Scientist: The surface this antibody Fv covers is a helix bearing tyrosines and acidic side chains, plus the loop and strand that follow. It belongs to an Lrp/AsnC ligand binding domain-containing protein from Thiothrix sp.

The target sequence is: MNCVFVQLRCKPGTTYAVADEIYERDIVSELYSTSGEFDLLLKIYIPHDEDIGKFLNERILDIPNIKRSLTTLTFKAF

The starting antibody is: VH: EVQLVESGGGLVQPGGSLRLSCAASGFTLSDNNMSWVRQAPGKGLEWVSVIRKDGRTSYADSVKGRFTISRHNSKNTLYLQMNSLRAEDTAVYYCARGASRFDVWGQGTTVTVSS VL: DIVMTQSPSFLSASVGDRVTITCRASQGLELQQLAWYQQKPGKAPKLLIYATLLLQSGVPSRFSGSGSGTEFTLTISSLQPEDFATYYCQQRRLGSPTTFGQGTKLEIK

Modelled complex:
């Protein structure tokens, strides 16, 4: 499994709705609200045999009310 | 206006098969996650299966390999194909909108598995 | 699977009473992961509260939820005749199948 972090900036007033949709899709292992430039932090495990970009585009980034996203790939846990 | 109507329940022998239908109106079924949730007589609620908007399906361990959830988008209808039925599958089966938050429910259809 | 245990299983109360129903989870839950449903005899369940605290549209303000970790409560501040039903808690923890409590039947005294 590849561990990937995604931060989402949501349209104002929509963070809860975006979070509820993420829950309904059952695609993240952890979900947090955050301060700063982003509203949500997602921790995602993606199978090694899947294209990470395609996975995210098809399962997360089409959620309504996402203004922008930042994906952080990981290589090794310490 | 938003409505779910189940059908296809009945009496069936152990080992038999049955197909449940759920007709949706007032919303587009394929734009939503859709689930089956069942309730055995005098018992609580048990989630059975989901088909998500993107087409991914999941099943409770108790029905995995025996039940198949599907949908027909142009008919706006959800299905549950139930094979190899057991006495413990006896329940009222509800169709529900959602994967883990169920905001619309049908009235249910009764499945009785008895020899 | 995460086991949800409700207490009491049965509760008798009078119109106007304040009623509290408890739900205990076998593993800790975040607030987003807990919901409450109401079911009247012969009817489908109805979503009351989600994310532990938030009322579903159309649910009267006498219903409220609270809790954290492994213990959650549903409170009805002033019981009305239409509130006599069975109540279920539900967990929606990420990465686990959703499960319900066994139910609490609330009857008129």
């Amino acid at each position: 499994m590849n561990c990937v972090f995604v931060q989402l900036r949501c349209k104002p007033g929509t963070t809860y709705a975006v979070a509820d949709e993420i829950y309904e899709r059952d695609i993240v292992s952890e979900l947090y609200s955050t301060s700063g430039e982003f509203d949500l932090l997602l921790k995602i495990y993606i199978p090694h045999d899947e294209d990470i970009g395609k996975f995210l585009n098809e399962r997360i980034l089409d959620i309504p009310n996402i203004k922008r996203s930042l994906t952080t790939l990981t290589f090794k846990a310490f | 206006e938003v409505q779910l109507v189940e059908s296809g329940g009945g009496l069936v022998q152990p080992g038999g098969s049955l197909r449940l239908s759920c007709a949706a109106s007032g919303f587009t079924l394929s734009d939503n996650n859709m689930s089956w949730v069942r309730q055995a007589p005098g018992k609580g609620l048990e989630w059975v299966s989901v088909i998500r908007k993107d087409g991914r399906t999941s099943y409770a361990d108790s029905v995995k390999g025996r039940f198949t959830i599907s949908r027909h988008n142009s008919k706006n209808t959800l299905y549950l194909q139930m094979n190899s039925l057991r006495a413990e599958d006896t329940a009222v089966y509800y169709c529900a909108r959602g994967a883990s938050r169920f905001d619309v429910w049908g009235q249910g259809t009764t499945v009785t598995v008895s020899s | 699977d995460i086991v949800m245990t409700q207490s009491p299983s049965f509760l008798s109360a009078s119109v106007g009473d304040r009623v509290t129903i408890t739900c205990r989870a076998s593993q800790g839950l975040e607030l987003q992961q807990l919901a409450w449903y109401q079911q009247k005899p012969g009817k489908a369940p109805k979503l009351l509260i989600y994310a532990t605290l938030l009322l579903q549209s159309g649910v009267p303000s006498r219903f409220s939820g609270s809790g954290s970790g492994t213990e959650f409560t549903l409170t009805i501040s002033s019981l009305q005749p239409e509130d006599f039903a069975t109540y279920y808690c539900q967990q929606r923890r990420l990465g686990s199948p959703t499960t319900f409590g066994q139910g609490t039947k609330l009857e008129i005294k």

How do they meet?

Colleague: The complexes are computer models, and every binding outcome is predicted from them rather than measured. Numbering runs sequentially along each chain. The light chain rests against target Y16, Y23 and V28 through E30. Heavy N33, A99, S100 and R101 converge on target E24, and arginines from both chains form salt bridges with the target's acids.

Scientist: What happens with light Q32I + G95K?

Colleague: Predicted affinity rises sharply, and this becomes the reference, the design that further substitutions build on. In CDR-L1, Q32 lay against only target Y23, while I32 also reaches Y16 and A19. In CDR-L3, G95 grazed target D26, whereas K95 lies against it and hydrogen-bonds with it. Better nonpolar coverage and a firmer hold on the loop could both help, but this round cannot separate them.

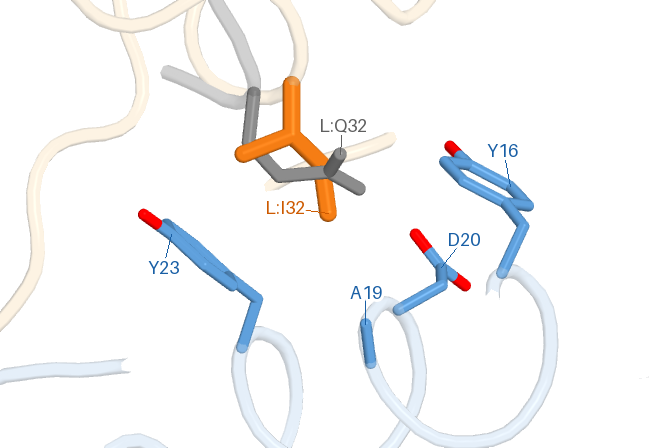
Light Q32I, old side chain in gray and new in orange, with target Y16, A19, D20 and Y23 in blue. Each close-up shows one of several predicted models, with close polar atoms joined by dashes; the text goes by what most predictions agree on, which may be fewer bonds.

Scientist: And light Q33E, next door in CDR-L1?

Colleague: It is expected to be a stronger binder and becomes the reference. Glutamine and glutamate both touch and hydrogen-bond to target Y23, so the contacts don't explain the gain. Possibly the carboxylate accepts the tyrosine's hydrogen bond better.

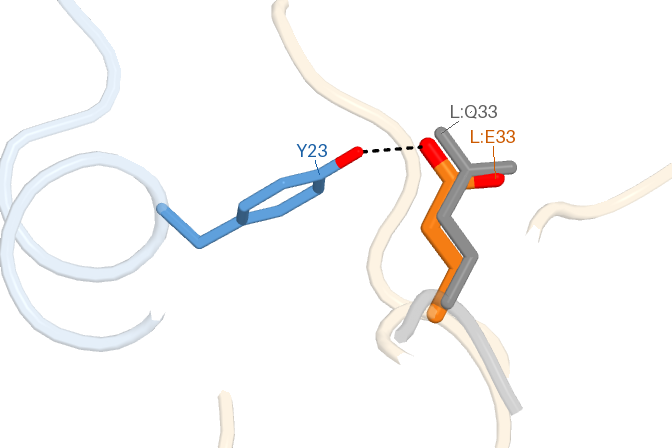
Light Q33E beside target Y23.

Scientist: What does heavy K53R do in CDR-H2?

Colleague: Predicted affinity falls steeply, so lysine stays. Arginine adds a salt bridge to target D62 but remains near the like-charged R25. Meanwhile heavy R52 loses its hydrogen bonds to the backbone of target E24 and R25, which may outweigh the new bridge.

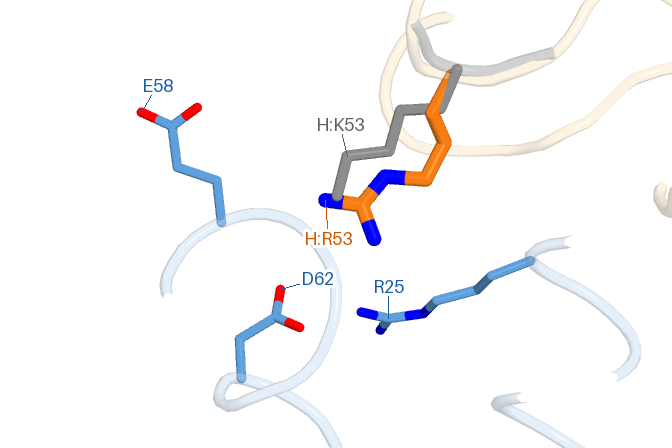
Heavy K53R, with the old binder laid onto the new pose, near target R25, E58 and D62.

Scientist: How about light L94Y in CDR-L3?

Colleague: It is predicted to destabilize the complex greatly and is dropped. Leucine sits against target Y23 and V28. Tyrosine keeps both, extends to D26 and S29, and adds hydrogen bonds along the loop. Yet heavy N33 loses its bond to the target E24 side chain, and heavy R52 lets go of target R25. The larger ring may fit at the heavy chain's expense.

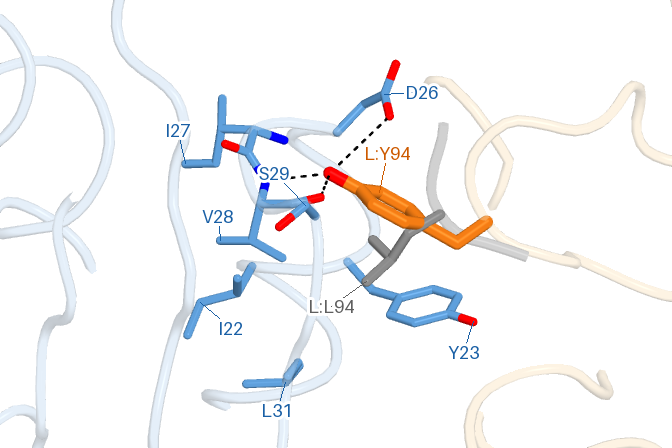
Light L94Y among target Y23, D26, I27, V28 and S29.

Scientist: And light L94I?

Colleague: Predicted affinity is lower, so leucine remains. Isoleucine keeps target Y23 and V28 and adds S29, but light K95 no longer rests against target D26. Branching closer to the backbone may suit this spot less well.

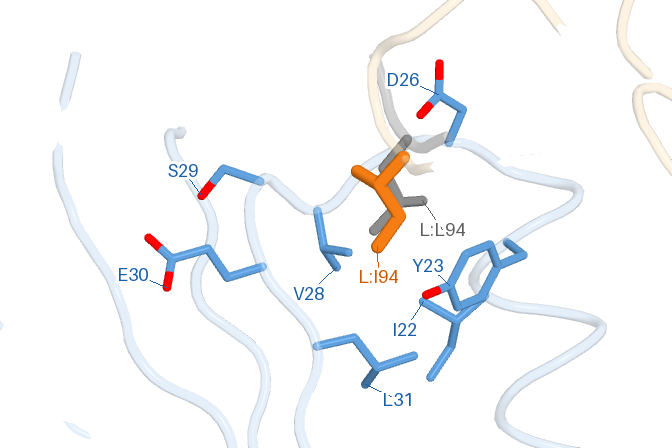
Light L94I with target Y23, D26, V28 and S29.

Scientist: What comes of heavy S100E + light K95F?

Colleague: That design is expected to be a much weaker binder, and neither substitution is kept. In CDR-H3, glutamate retains the backbone bond to target E24 but loses serine's side-chain bond, and it sets one acid near another. Light F95 spreads across target D26 through S29 while giving up lysine's bond to the D26 backbone. Either change could be costly.

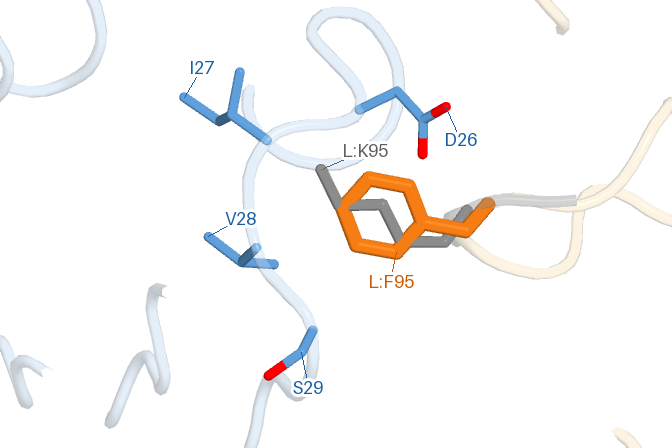
Light K95F, from the paired substitution, beside target D26, I27, V28 and S29.

Scientist: And light K95F alone?

Colleague: Predicted affinity is again far lower, and the reference holds. Phenylalanine touches target D26, I27 and V28, but its ring cannot replace lysine's hydrogen bond. Light I32 and Y50 also lose target Y16, and light E33 loses its bond to target Y23. Since this substitution suffices for a large loss, the cost of heavy S100E remains unknown.

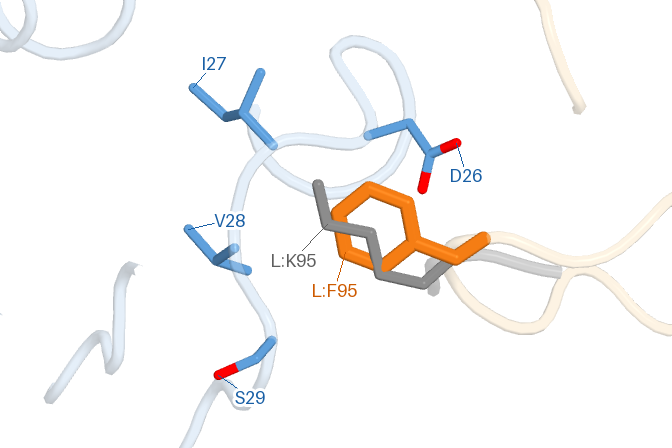
Light K95F alone, beside target D26, I27, V28 and S29.

Scientist: What about light L94F?

Colleague: Predicted affinity falls a long way, so it is set aside. The ring keeps leucine's partners and adds target S29, but heavy N33 loses the target E24 side chain and heavy R52 loses its bonds to the target backbone. The resemblance to tyrosine suggests that the trouble is ring bulk rather than the hydroxyl.

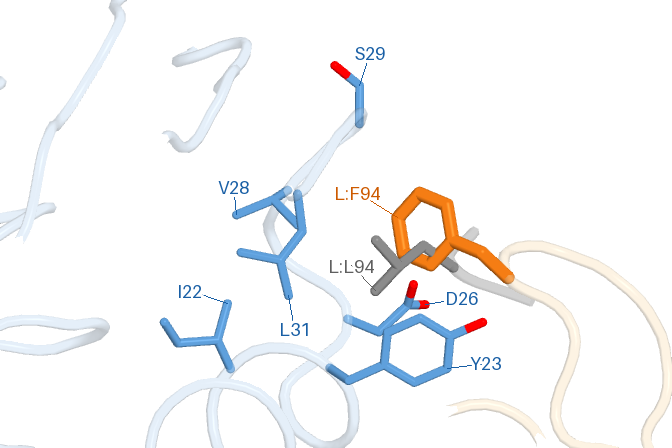
Light L94F near target Y23, D26, V28 and S29.

Scientist: How does heavy A99W fare in CDR-H3?

Colleague: It is expected to be a far weaker binder, so alanine stays. Tryptophan preserves alanine's contacts with target E24 and reaches D26. However, heavy R52 loses its bonds to the target backbone and its contact with target R25. A small residue probably leaves room for its neighbours to engage.

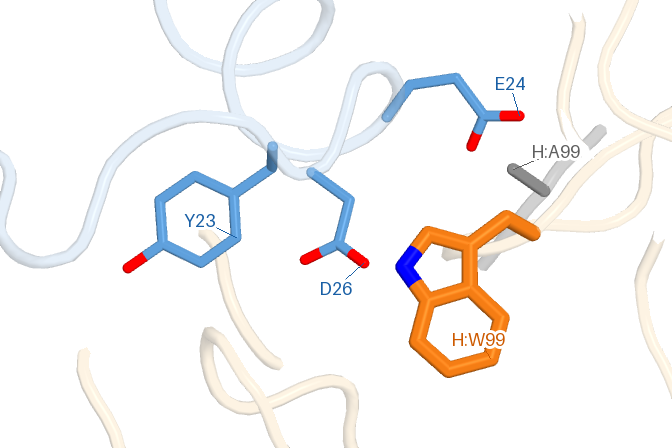
Heavy A99W beside target Y23, E24 and D26.

Scientist: And the round with light I32R + L94F?

Colleague: The pair is predicted to destabilize the complex severely and is discarded. Light R32 keeps target Y23 but gives up Y16 and A19, while light F94 trades target V28 for D26. Light L94F already does badly alone, so arginine's share is unclear.

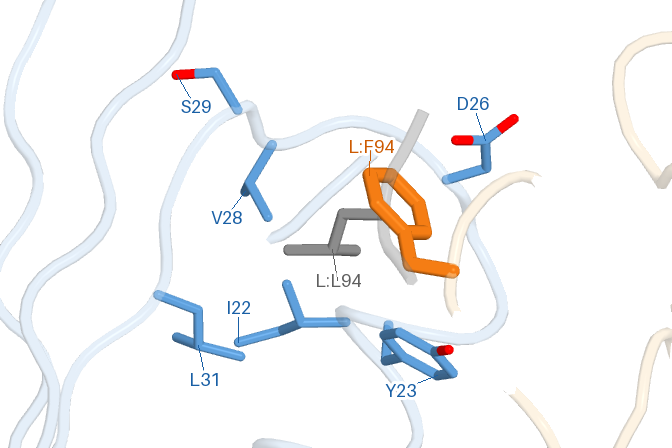
Light L94F, from the paired substitution, near target Y23, D26 and V28.

Scientist: What happens with heavy N33F in CDR-H1?

Colleague: Predicted affinity is much lower, and asparagine is retained. Its hydrogen bond to target E24 gives way to a ring lying against R25 and D26. The antibody shifts on the target, and heavy R52 loses its hold on target E24 and R25. This polar site seems unable to take the ring without rearranging.

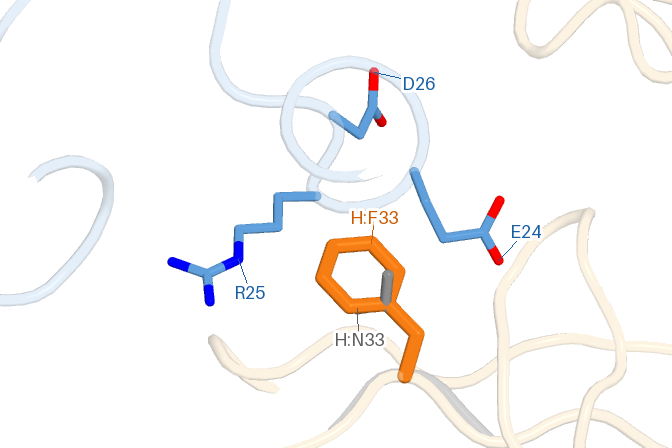
Heavy N33F, with the old binder laid onto the new pose, near target E24, R25 and D26.

Scientist: What about heavy R52W in CDR-H2?

Colleague: It is predicted to stabilize the complex and becomes the reference. Tryptophan preserves arginine's hydrogen bonding to the backbone of target E24 and R25, and lies against D26 as well as R25. Light I32 gains target D20, though light K95 loses some contact with target D26. The indole probably helps by combining a hydrogen-bond donor with a broad, rigid face.

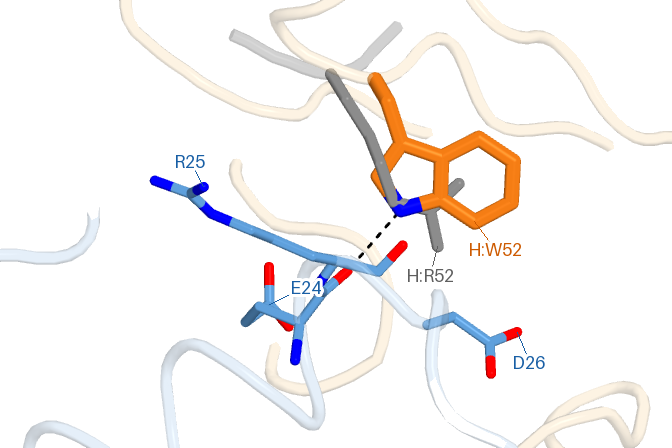
Heavy R52W beside target E24, R25 and D26.

Scientist: And from there, heavy W52Q?

Colleague: Predicted affinity falls, so tryptophan is carried forward. Glutamine still bonds to the target E24 backbone and touches R25, but loses the R25 backbone bond and the D26 contact. A donor alone apparently cannot match the ring's coverage.

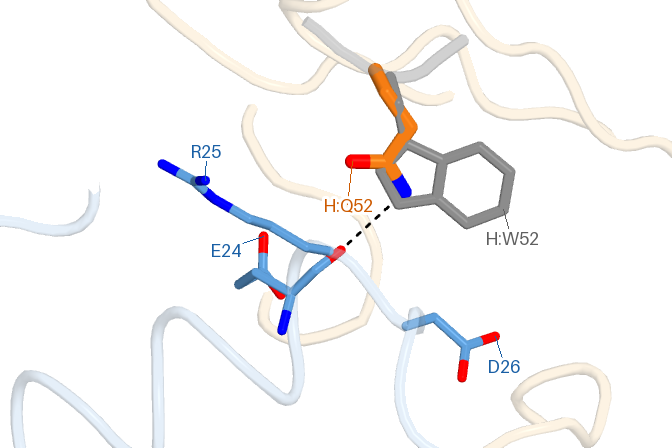
Heavy W52Q beside target E24, R25 and D26.

Scientist: What does light L94T do?

Colleague: It is expected to be a much weaker binder and is not kept. In the current reference, leucine lies against target Y23 and E30. Threonine exchanges both for a hydrogen bond to the target V28 backbone, and heavy N33 loses its bond to target E24. A short polar side chain seems a poor replacement for leucine's nonpolar reach.

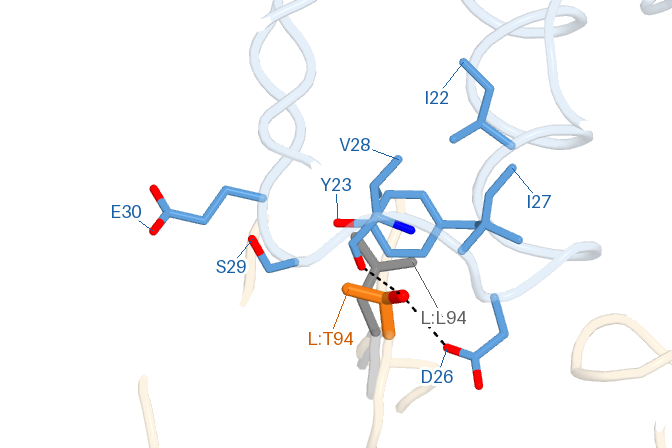
Light L94T among target Y23, V28, S29 and E30.

Scientist: How about light R93V + K95V, both in CDR-L3?

Colleague: Predicted affinity is lower, leaving the reference in place. Light R93 only brushed target Y23, and valine there has no lasting contact. Light V95 still bonds to target D26 through its own backbone, but loses lysine's bonds to the target D26 and I27 backbone and its contact with S29. That points toward position 95, although the pair doesn't isolate it.

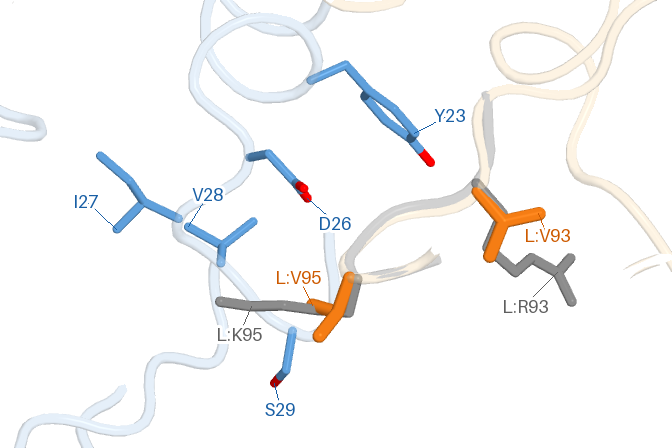
Light R93V + K95V with target Y23, D26, I27, V28 and S29.

Scientist: And light R92K, in the same loop?

Colleague: Predicted affinity is essentially unchanged, and the reference keeps arginine. Light R92 forms salt bridges with target D20 and E24 and leans on Y23, whereas lysine pairs with target D26 instead. With several acids nearby, a positive charge may be able to change partners at little cost.

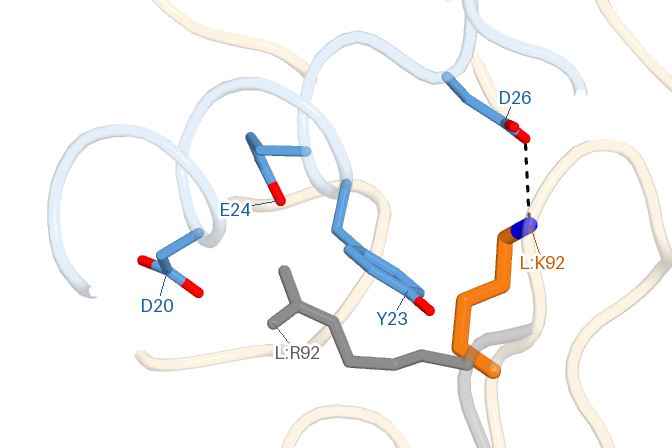
Light R92K among target D20, Y23, E24 and D26.

Scientist: What comes of heavy N33K?

Colleague: It is predicted to destabilize the complex greatly, so asparagine stays. Lysine gains a salt bridge to target E21 and touches E24, but loses the hydrogen bond to it. Contacts from heavy R56 and light I32 and K95 also slip. Taken with phenylalanine, this suggests that the position needs a compact hydrogen-bonding group.

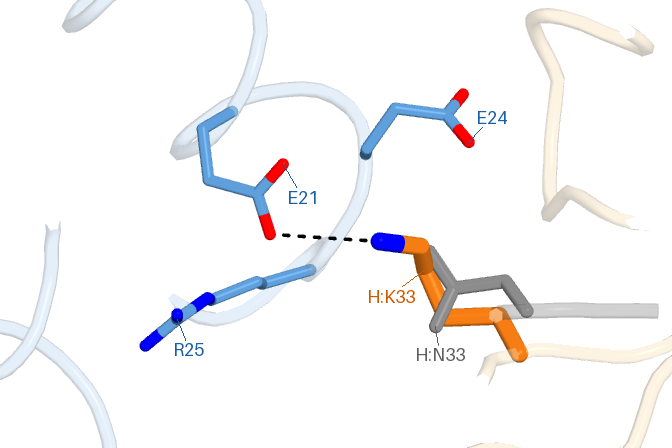
Heavy N33K near target E21, E24 and R25.

Scientist: How does heavy R56F fare in CDR-H2?

Colleague: Predicted affinity falls sharply, and arginine remains. It bonds to the target R25 backbone and rests against I27, despite being near the positive target R59. Phenylalanine removes that like-charge pairing but loses both contacts and merely skims R59. Those contacts appear to matter more than the repulsion.

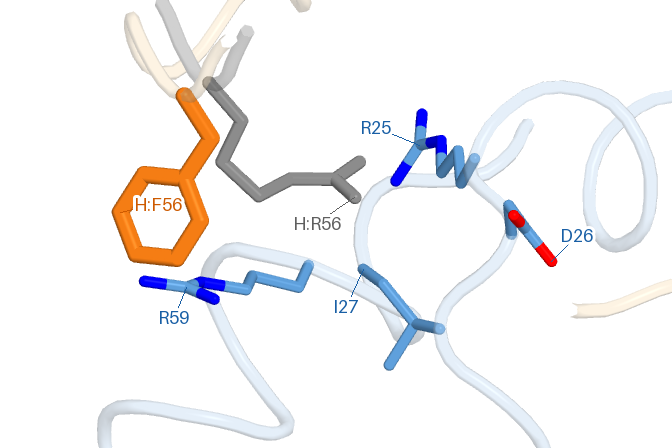
Heavy R56F near target R25, D26, I27 and R59.

Scientist: Which design comes out best overall?

Colleague: The one carrying heavy R52W and light Q32I + Q33E + G95K. It is expected to be a far stronger binder than the start, and its interface is modelled with confidence.

Its sequence is: VH: EVQLVESGGGLVQPGGSLRLSCAASGFTLSDNNMSWVRQAPGKGLEWVSVIWKDGRTSYADSVKGRFTISRHNSKNTLYLQMNSLRAEDTAVYYCARGASRFDVWGQGTTVTVSS VL: DIVMTQSPSFLSASVGDRVTITCRASQGLELIELAWYQQKPGKAPKLLIYATLLLQSGVPSRFSGSGSGTEFTLTISSLQPEDFATYYCQQRRLKSPTTFGQGTKLEIK

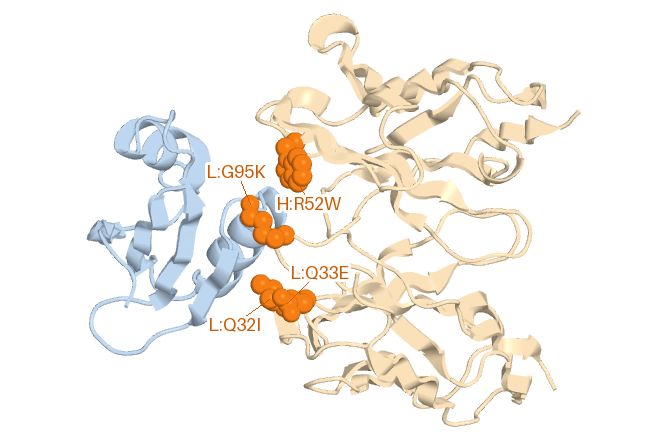
The whole final complex, target in pale blue and binder in pale orange, with side chains that differ from the start as orange spheres.

Scientist: So what does this target want from a binder?

Colleague: On the helix, the predictions favor nonpolar cover for target Y16, A19 and Y23, supplied by light I32, with light Y50, A51 and L54 also against Y16. Target Y23 is further served by a glutamate acceptor at light 33 and leucine at light 94. Around target E24, they favor small residues, with heavy N33, A99 and S100 providing hydrogen bonds. Heavy R101 and either arginine or lysine at light 92 complement the acidic patch.

Along the target backbone from E24 to I27, they favor side chains that both donate hydrogen bonds and cover surface: heavy W52, heavy R56 and light K95. They argue against aromatic rings at heavy 33, 56 and 99 or light 94 and 95, and against isoleucine or threonine at light 94. They also caution against reaching for new salt bridges with lysine at heavy 33 or arginine at heavy 53. Added contacts repeatedly come with lower predicted affinity when the existing hydrogen bonds around target E24 and R25 are disturbed.